The nanobody covered a patch of a Listeria GIY-YIG nuclease family protein where helical residues, including a phenylalanine, an isoleucine and several lysines, met a short loop. All structures and binding effects described here were computed, not measured.

Target sequence: MNKNNRKELIRAYKEKAPDAGVYRFISRESGKFLIDNTMDLKGIANKLAFGVKIGAGNMLPPEMAKEAKQYGIETIDFEILEKVDIKPEMTKADIKEENDLLLSLWLERENL

Starting nanobody, numbered sequentially along the chain: EVQLVESGGGLVQAGGSLRLSCVASGITISDYVMAWYRQPPGNERDWVATILKDESMYADSVKGRFTVSRDNAKNTLYLQMNSLEPEDTATYYCWDKESDIWGQGTLVTVSS

Predicted complex (target, then binder):
């Protein structure tokens, strides 16, 4: 495998890898928040962007959907707290296990 | 007066398919935000899918299995449900954002 093929294979791998990590939603008006993980951080961000586009928070977790209905979808913030450091040897199961560990650590840090 | 009437629910075995219909009257559903929700027995109402024009978004639990669509000539919203699982058992409701009106619901029971 020449250098160009190796570089293209590594790039394709990184572009294929899950966008895994821990995030939160927070209501600016009430300060209520929730913390969760996902194997698709871009997907979570896209849900909020769609909510802003339609003017509603239907796709958000129930407690954030209630905040969006009361104060407006624009008052809900999305924050990436930590991404899984994905390595080439990791399977999806390894990534999920690491992601679940990260979530548990974040929840413990916030006394949740 | 705005009314939404769901139909197409019933008993189906796991792995099966159903298509739900939501017929609207008193409004024209064309380019407005509409959604499907479901309420599992003894649980809160959960978001399933939202459609705006050609764009749709789905809850993670149904993505790839459910498809929301509409037929503007019939003033009807559809939910095609494939690869049904027992956890899809719920009363399914349609919702119109503009009117903030819900239908009466149609029961879907998925047996193993």
């Amino acid at each position: 495998m020449n250098k160009n093929n190796r570089k293209e294979l590594i790039r394709a791998y990184k572009e294929k890898a899950p966008d895994a990590g821990v995030y939160r939603f927070i209501s600016r008006e009430s300060g209520k928040f929730l913390i969760d993980n996902t194997m698709d951080l871009k997907g979570i961000a896209n849900k909020l962007a769609f909510g802003v586009k339609i003017g509603a928070g239907n796709m958000l977790p129930p407690e954030m959907a209630k905040e969006a209905k009361q104060y407006g979808i624009e008052t809900i913030d999305f924050e990436i707290l930590e991404k899984v450091d994905i390595k080439p040897e990791m399977t999806k199961a390894d990534i999920k296990e690491e992601n679940d560990l990260l979530l548990s650590l974040w929840l413990e840090r916030e006394n949740l | 007066e705005v009314q939404l009437v769901e139909s197409g629910g019933g008993l189906v075995q796991a792995g099966g398919s159903l298509r739900l219909s939501c017929v609207a009257s008193g409004i024209t559903i064309s380019d407005y935000v509409m959604a499907w929700y479901r309420q599992p027995p003894g649980n809160e109402r959960d978001w399933v899918a939202t459609i705006l024009k050609d764009e749709s978004m789905y809850a993670d639990s149904v993505k790839g299995r459910f498809t929301v669509s509409r037929d503007n000539a019939k003033n009807t919203l559809y939910l095609q449900m494939n690869s049904l699982e027992p956890e899809d058992t719920a009363t399914y409701y349609c919702w119109d954002k503009e009117s903030d009106i819900w239908g009466q619901g149609t029961l879907v029971t998925v047996s193993s």

Initially, the binder's CDR2 lay against target N46, K47, F50, K53 and I54. Its framework and CDR3 met the target loop at G55, A56, N58 and M59.

L52I, in CDR2, yielded a binder predicted to grip the target far less firmly than the starting design. Leucine had packed against target I54, and with isoleucine no reliable pose emerged. Branching nearer the backbone may have fitted poorly here.

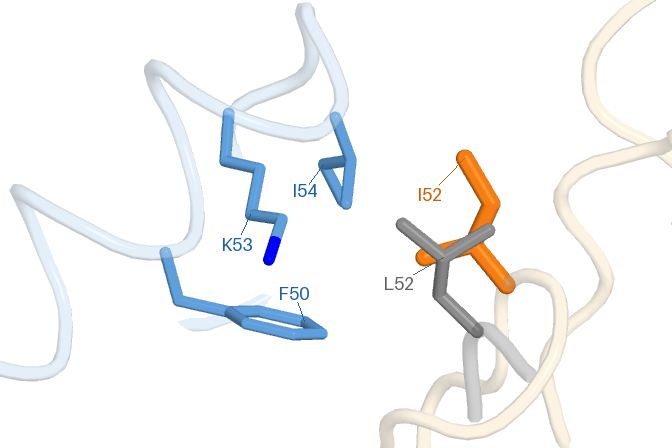
L52I near target F50, K53 and I54, with the old side chain gray, the new one orange and target residues blue. Here and below, any dashes link polar atoms that lie close in one sampled model; a bond that most other predictions lack is treated as absent in the text.

W95Y, in CDR3, left the nanobody a much weaker predicted binder. Tryptophan had rested against target N58, whereas the tyrosine variant could not be placed with confidence. The smaller ring perhaps offered the loop too little support.

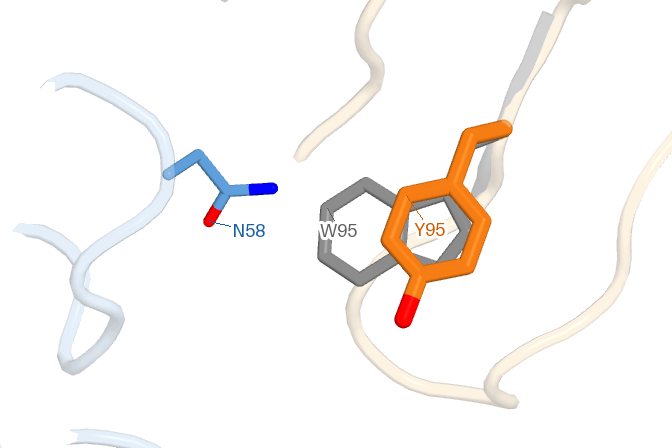
W95Y beside target N58, with the variant laid onto the earlier pose.

For predicted binding, V33R in CDR1 was detrimental. Valine had packed on target I54. Arginine instead met target L34 and formed salt bridges with D36 and E63 in a different pose, suggesting that a long, charged side chain did not suit the original hydrophobic contact.

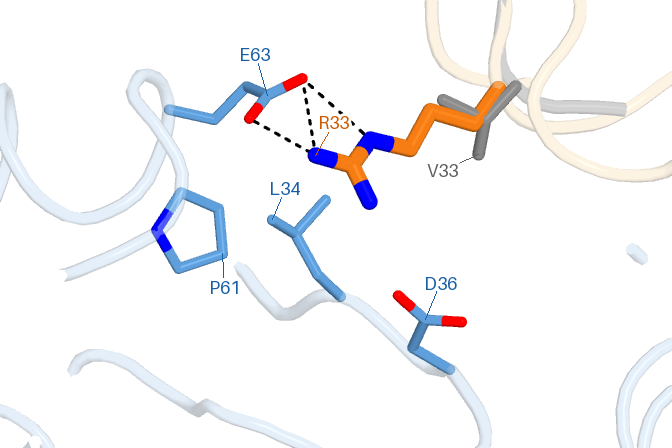
V33R near target L34, D36, P61 and E63, with the old binder laid onto the new pose.

T50I and Y58N in CDR2, with K97L in CDR3, gave a far looser modelled grip. Binder T50 had packed on target F50, Y58 had grazed K47, and K97 had lain against G55 and A56. No dependable pose remained, and the loss could not be assigned to one edit.

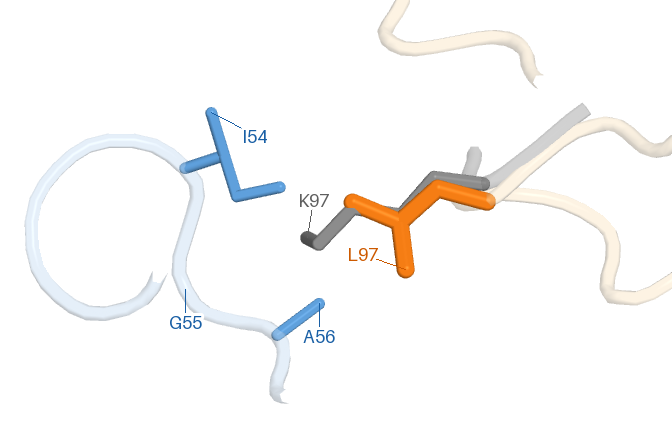
K97L near target I54, G55 and A56, with the variant laid onto the earlier pose.

Y32E, in CDR1, made the nanobody a stronger predicted binder and was kept in the working design, the best so far and the base for further edits. Neither residue touched the target steadily, and binder Y37 stopped packing on target N58, so the contacts did not explain the gain.

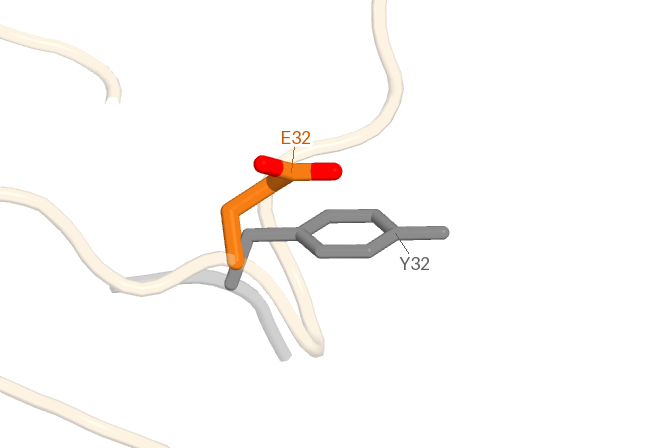
Y32E, with no target residue close enough to draw.

E55D and Y58Q in CDR2, with D100W in CDR3, were highly detrimental to computed binding. Position 55 kept its salt bridge with target K53 but packed on F50 instead, and position 58 lost its faint touch on K47. Tryptophan at 100 packed on target K69 where aspartate had formed a salt bridge. Losing that charge pair may have contributed, though the edits were not separated.

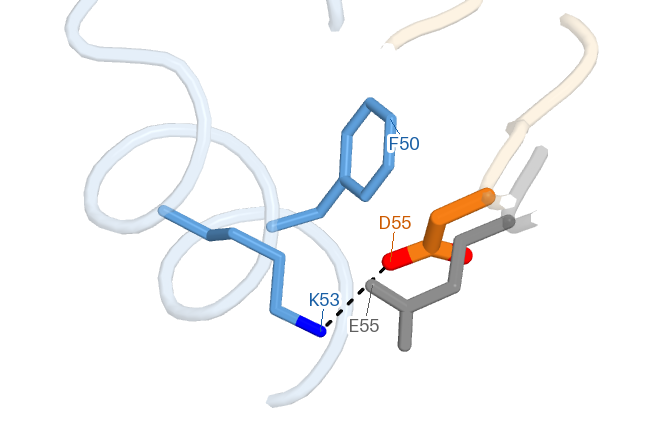
E55D beside target F50 and K53.

L52V, W95L and K97T yielded a binder expected to hold less firmly than the working design. Valine still packed on target I54, but binder V33 no longer did. Leucine at 95 only brushed target N58, as did threonine at 97, which had left G55 and A56. Together, the smaller side chains probably covered the loop too thinly.

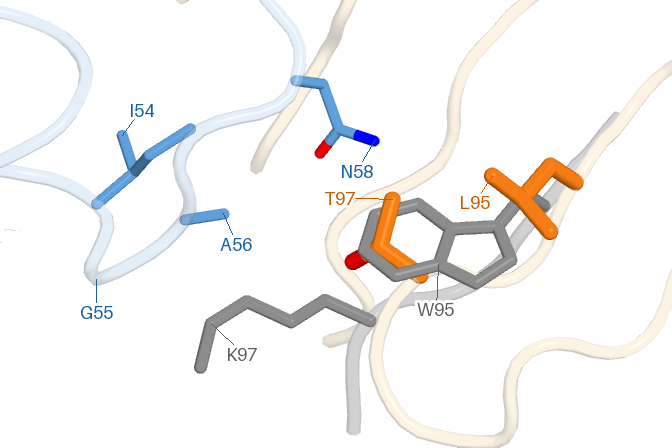
K97T and W95L near target I54, G55, A56 and N58.

E55D alone left the nanobody a stronger predicted binder and joined the working design. Like glutamate, aspartate packed on target K53 and paired with its charge. Binder T50 gained a hydrogen bond to target N58, while W47 lost its packing on N58 and K97 on G55. The shorter side chain may have let the interface settle differently. The earlier loss with E55D thus seemed to involve its companion edits.

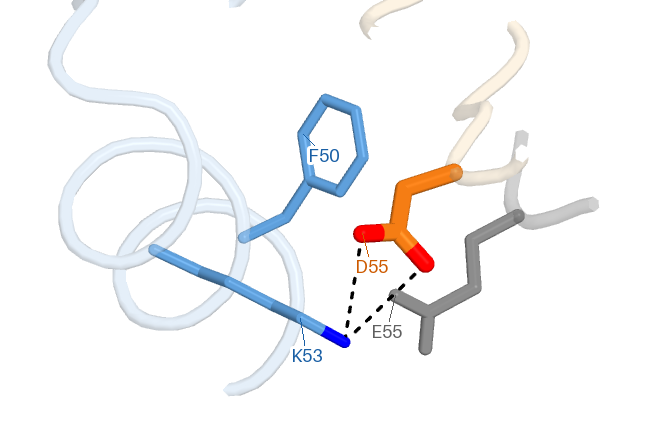
E55D next to target F50 and K53.

L52K, K97D and S99K together were beneficial for modelled binding, and all were carried forward. Lysine at 52 kept the packing on target I54 and added a hydrogen bond to its backbone, a plausible use of a long carbon chain with a polar tip. Position 97 left target A56 for K69, where aspartate made a salt bridge and a hydrogen bond through its own backbone. Binder D100 switched from a salt bridge to packing on K69, and V33 reached A56. Position 99 had no steady contact either way, and no edit could be credited individually.

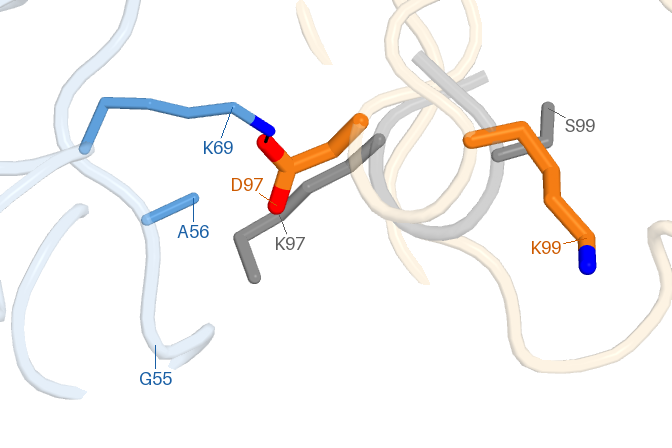
K97D and S99K near target G55, A56 and K69.

M57V, in CDR2, produced a far less firm predicted grip. Methionine had spanned target N46, K47 and F50, but valine missed K47. The pose shifted, and despite new contacts elsewhere, binder Y37 lost its hydrogen bonds to target N58 and W47 left M59. Valine was probably too short to fill this space.

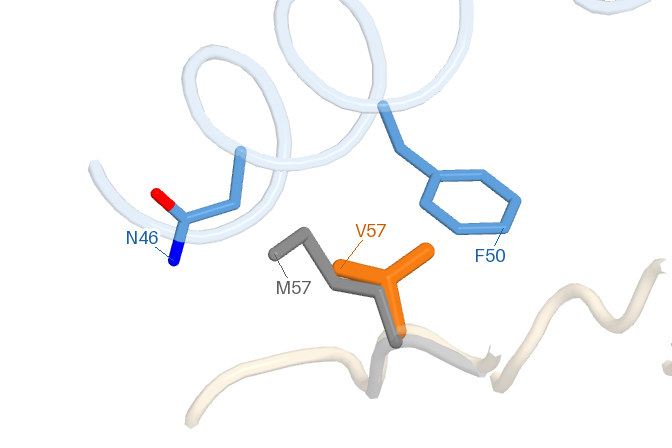
M57V near target N46 and F50, with the old binder laid onto the new pose.

D55L left the nanobody about as good a predicted binder, and the working design kept aspartate. Leucine gave up the salt bridge with target K53 but packed on K53 and I54, suggesting that the charge pair was dispensable.

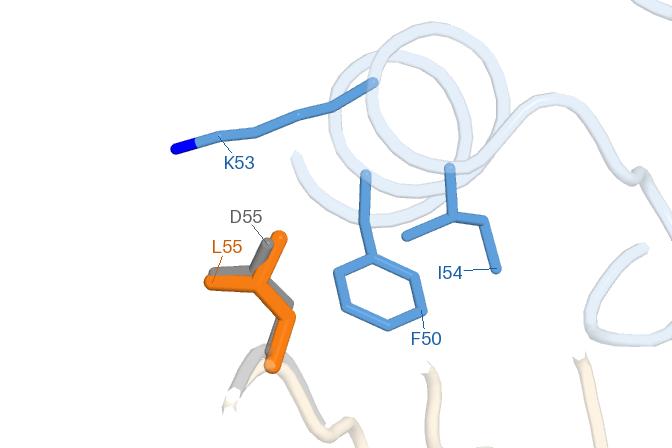
D55L near target F50, K53 and I54.

T50I by itself was strongly detrimental to computed binding. Threonine had packed on target F50 and hydrogen-bonded to N58. Isoleucine, which has no hydroxyl, packed on K47 and F50 in a shifted pose that also broke binder Y37's hydrogen bonds to N58 and W47's packing on M59. Extra hydrophobic contact apparently could not replace that polar network.

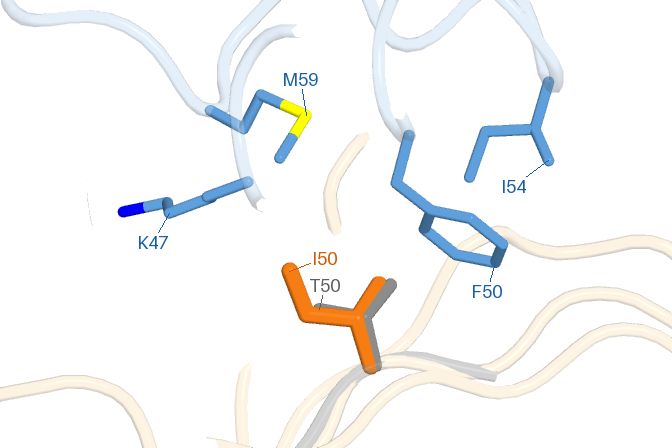
T50I near target K47, F50, I54 and M59, with the old binder laid onto the new pose.

T50Y yielded a binder modelled to grip far less firmly. The ring reached target K47, F50 and M59, but threonine's bond to N58 vanished and the pose moved. Binder Y37 and W47 lost the same contacts as before, although D97 picked up hydrogen bonds to N58. A hydroxyl on so large a side chain seemed no substitute for compact threonine.

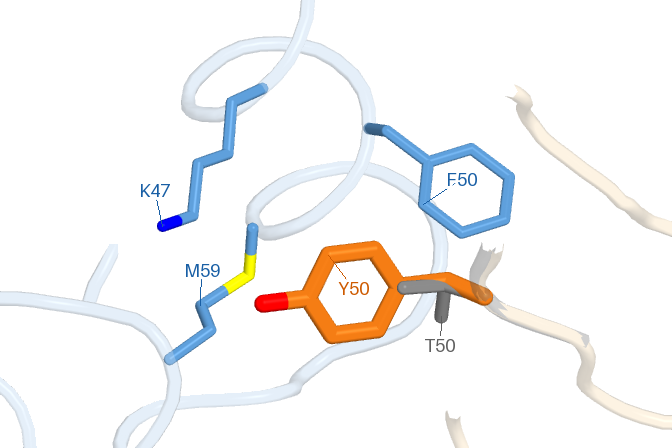
T50Y near target K47, F50 and M59, with the old binder laid onto the new pose.

D55A made for an about equally good predicted binder and was not adopted. Alanine lacked the salt bridge and only skimmed target F50, K53 and I54. Neither charge nor bulk therefore appeared necessary here, even though aspartate had improved on glutamate.

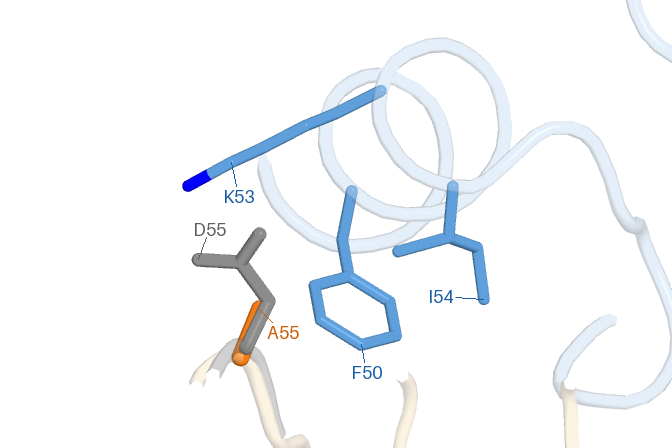
D55A near target F50, K53 and I54.

As far as predicted binding went, M57Q was very detrimental. Glutamine kept methionine's packing on target F50 but lost N46 and K47, and binder D100 came away from K69. Since glutamine is nearly as long as methionine, the site probably needed nonpolar character as well as reach.

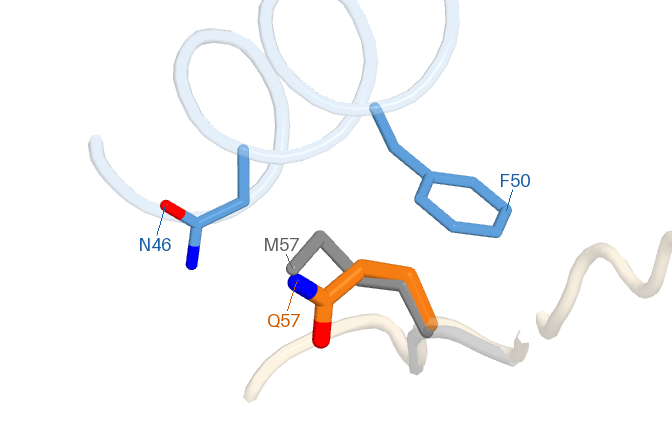
M57Q near target N46 and F50.

The binder edits K53D, Y58L and E98D gave an expected grip about as firm as the working design's and were not retained. Positions 53 and 58 had no steady contact before or after, and 98 lost only a glancing touch on target K69. Binder V33's packing on target I54 and K52's bond to its backbone also disappeared, without an evident net cost.

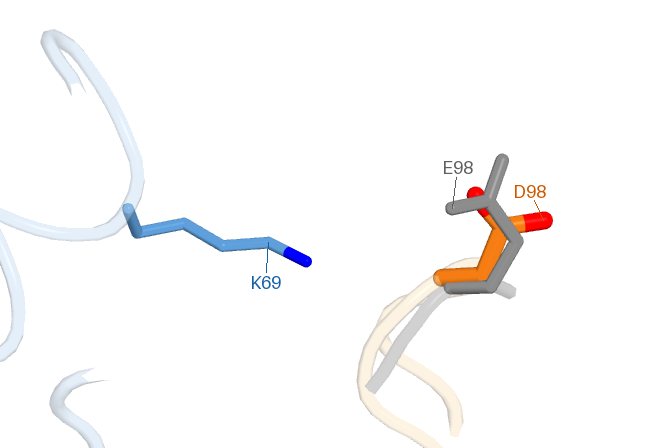
E98D near target K69.

A35P, in CDR1, left the nanobody a weaker predicted binder. Proline packed on target N58, which alanine had scarcely reached, but binder Y37 lost its hydrogen bonds to N58 and W95 moved from N58 to K69. New contacts, including a salt bridge from binder D60 to target K47, did not compensate. The rigid ring may have crowded N58 away from its partners.

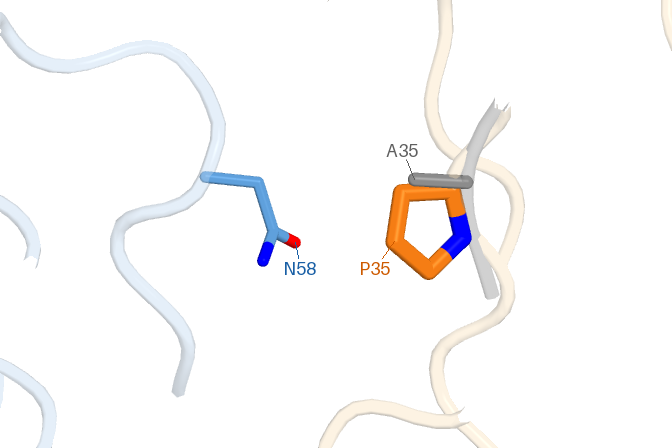
A35P beside target N58.

K52R, D97K and D100R were severely detrimental to modelled binding. Binder K52 had held target I54, while D97 and D100 had engaged K69, and the variant had no trustworthy pose. Placing positive charges beside that lysine plausibly caused repulsion, though a contribution from K52R could not be excluded.

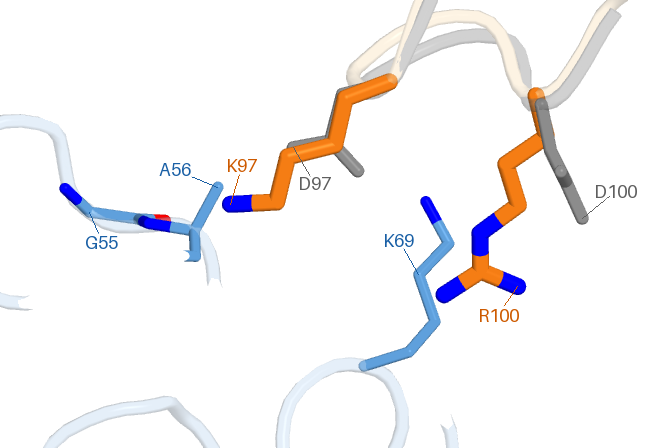
D97K and D100R near target G55, A56 and K69, with the variant laid onto the earlier pose.

The best design overall carried Y32E, L52K, E55D, K97D and S99K. It had a confidently modelled interface and was predicted to bind far better than the starting nanobody.

Final sequence: EVQLVESGGGLVQAGGSLRLSCVASGITISDEVMAWYRQPPGNERDWVATIKKDDSMYADSVKGRFTVSRDNAKNTLYLQMNSLEPEDTATYYCWDDEKDIWGQGTLVTVSS

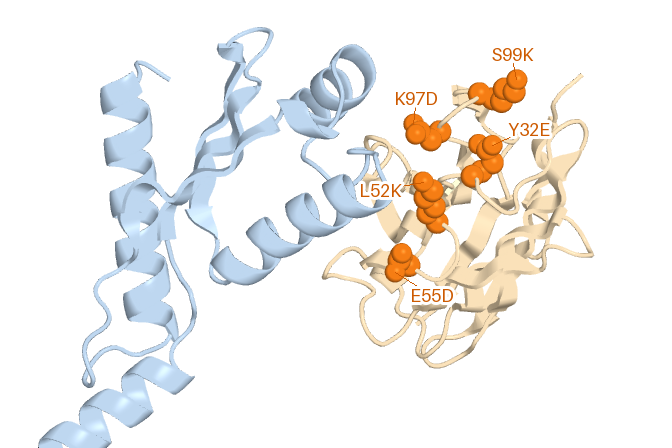
The final complex, with the target pale blue, the binder pale orange and side chains that differ from the start as orange spheres.

The predictions favored a binder that held target N58 through hydrogen bonds from Y37 and a small, polar T50, with a broad W95 alongside and W47 against M59. They favored a long, nonpolar methionine at 57 across target N46, K47 and F50, and a compact valine at 33 against I54 and A56. Lysine at 52, reaching the I54 backbone, and aspartate at 97, facing K69, were favored as part of a combined change. Position 55 accepted aspartate, leucine or alanine, and glutamate at 32 helped without a visible contact. The predictions argued against larger side chains at 50, shorter or polar ones at 57, smaller ones at 95, arginine at 33, proline at 35, isoleucine at 52 and, tentatively, positive charge facing target K69. Added packing did not pay when it came with the loss of Y37's hydrogen bonds to target N58.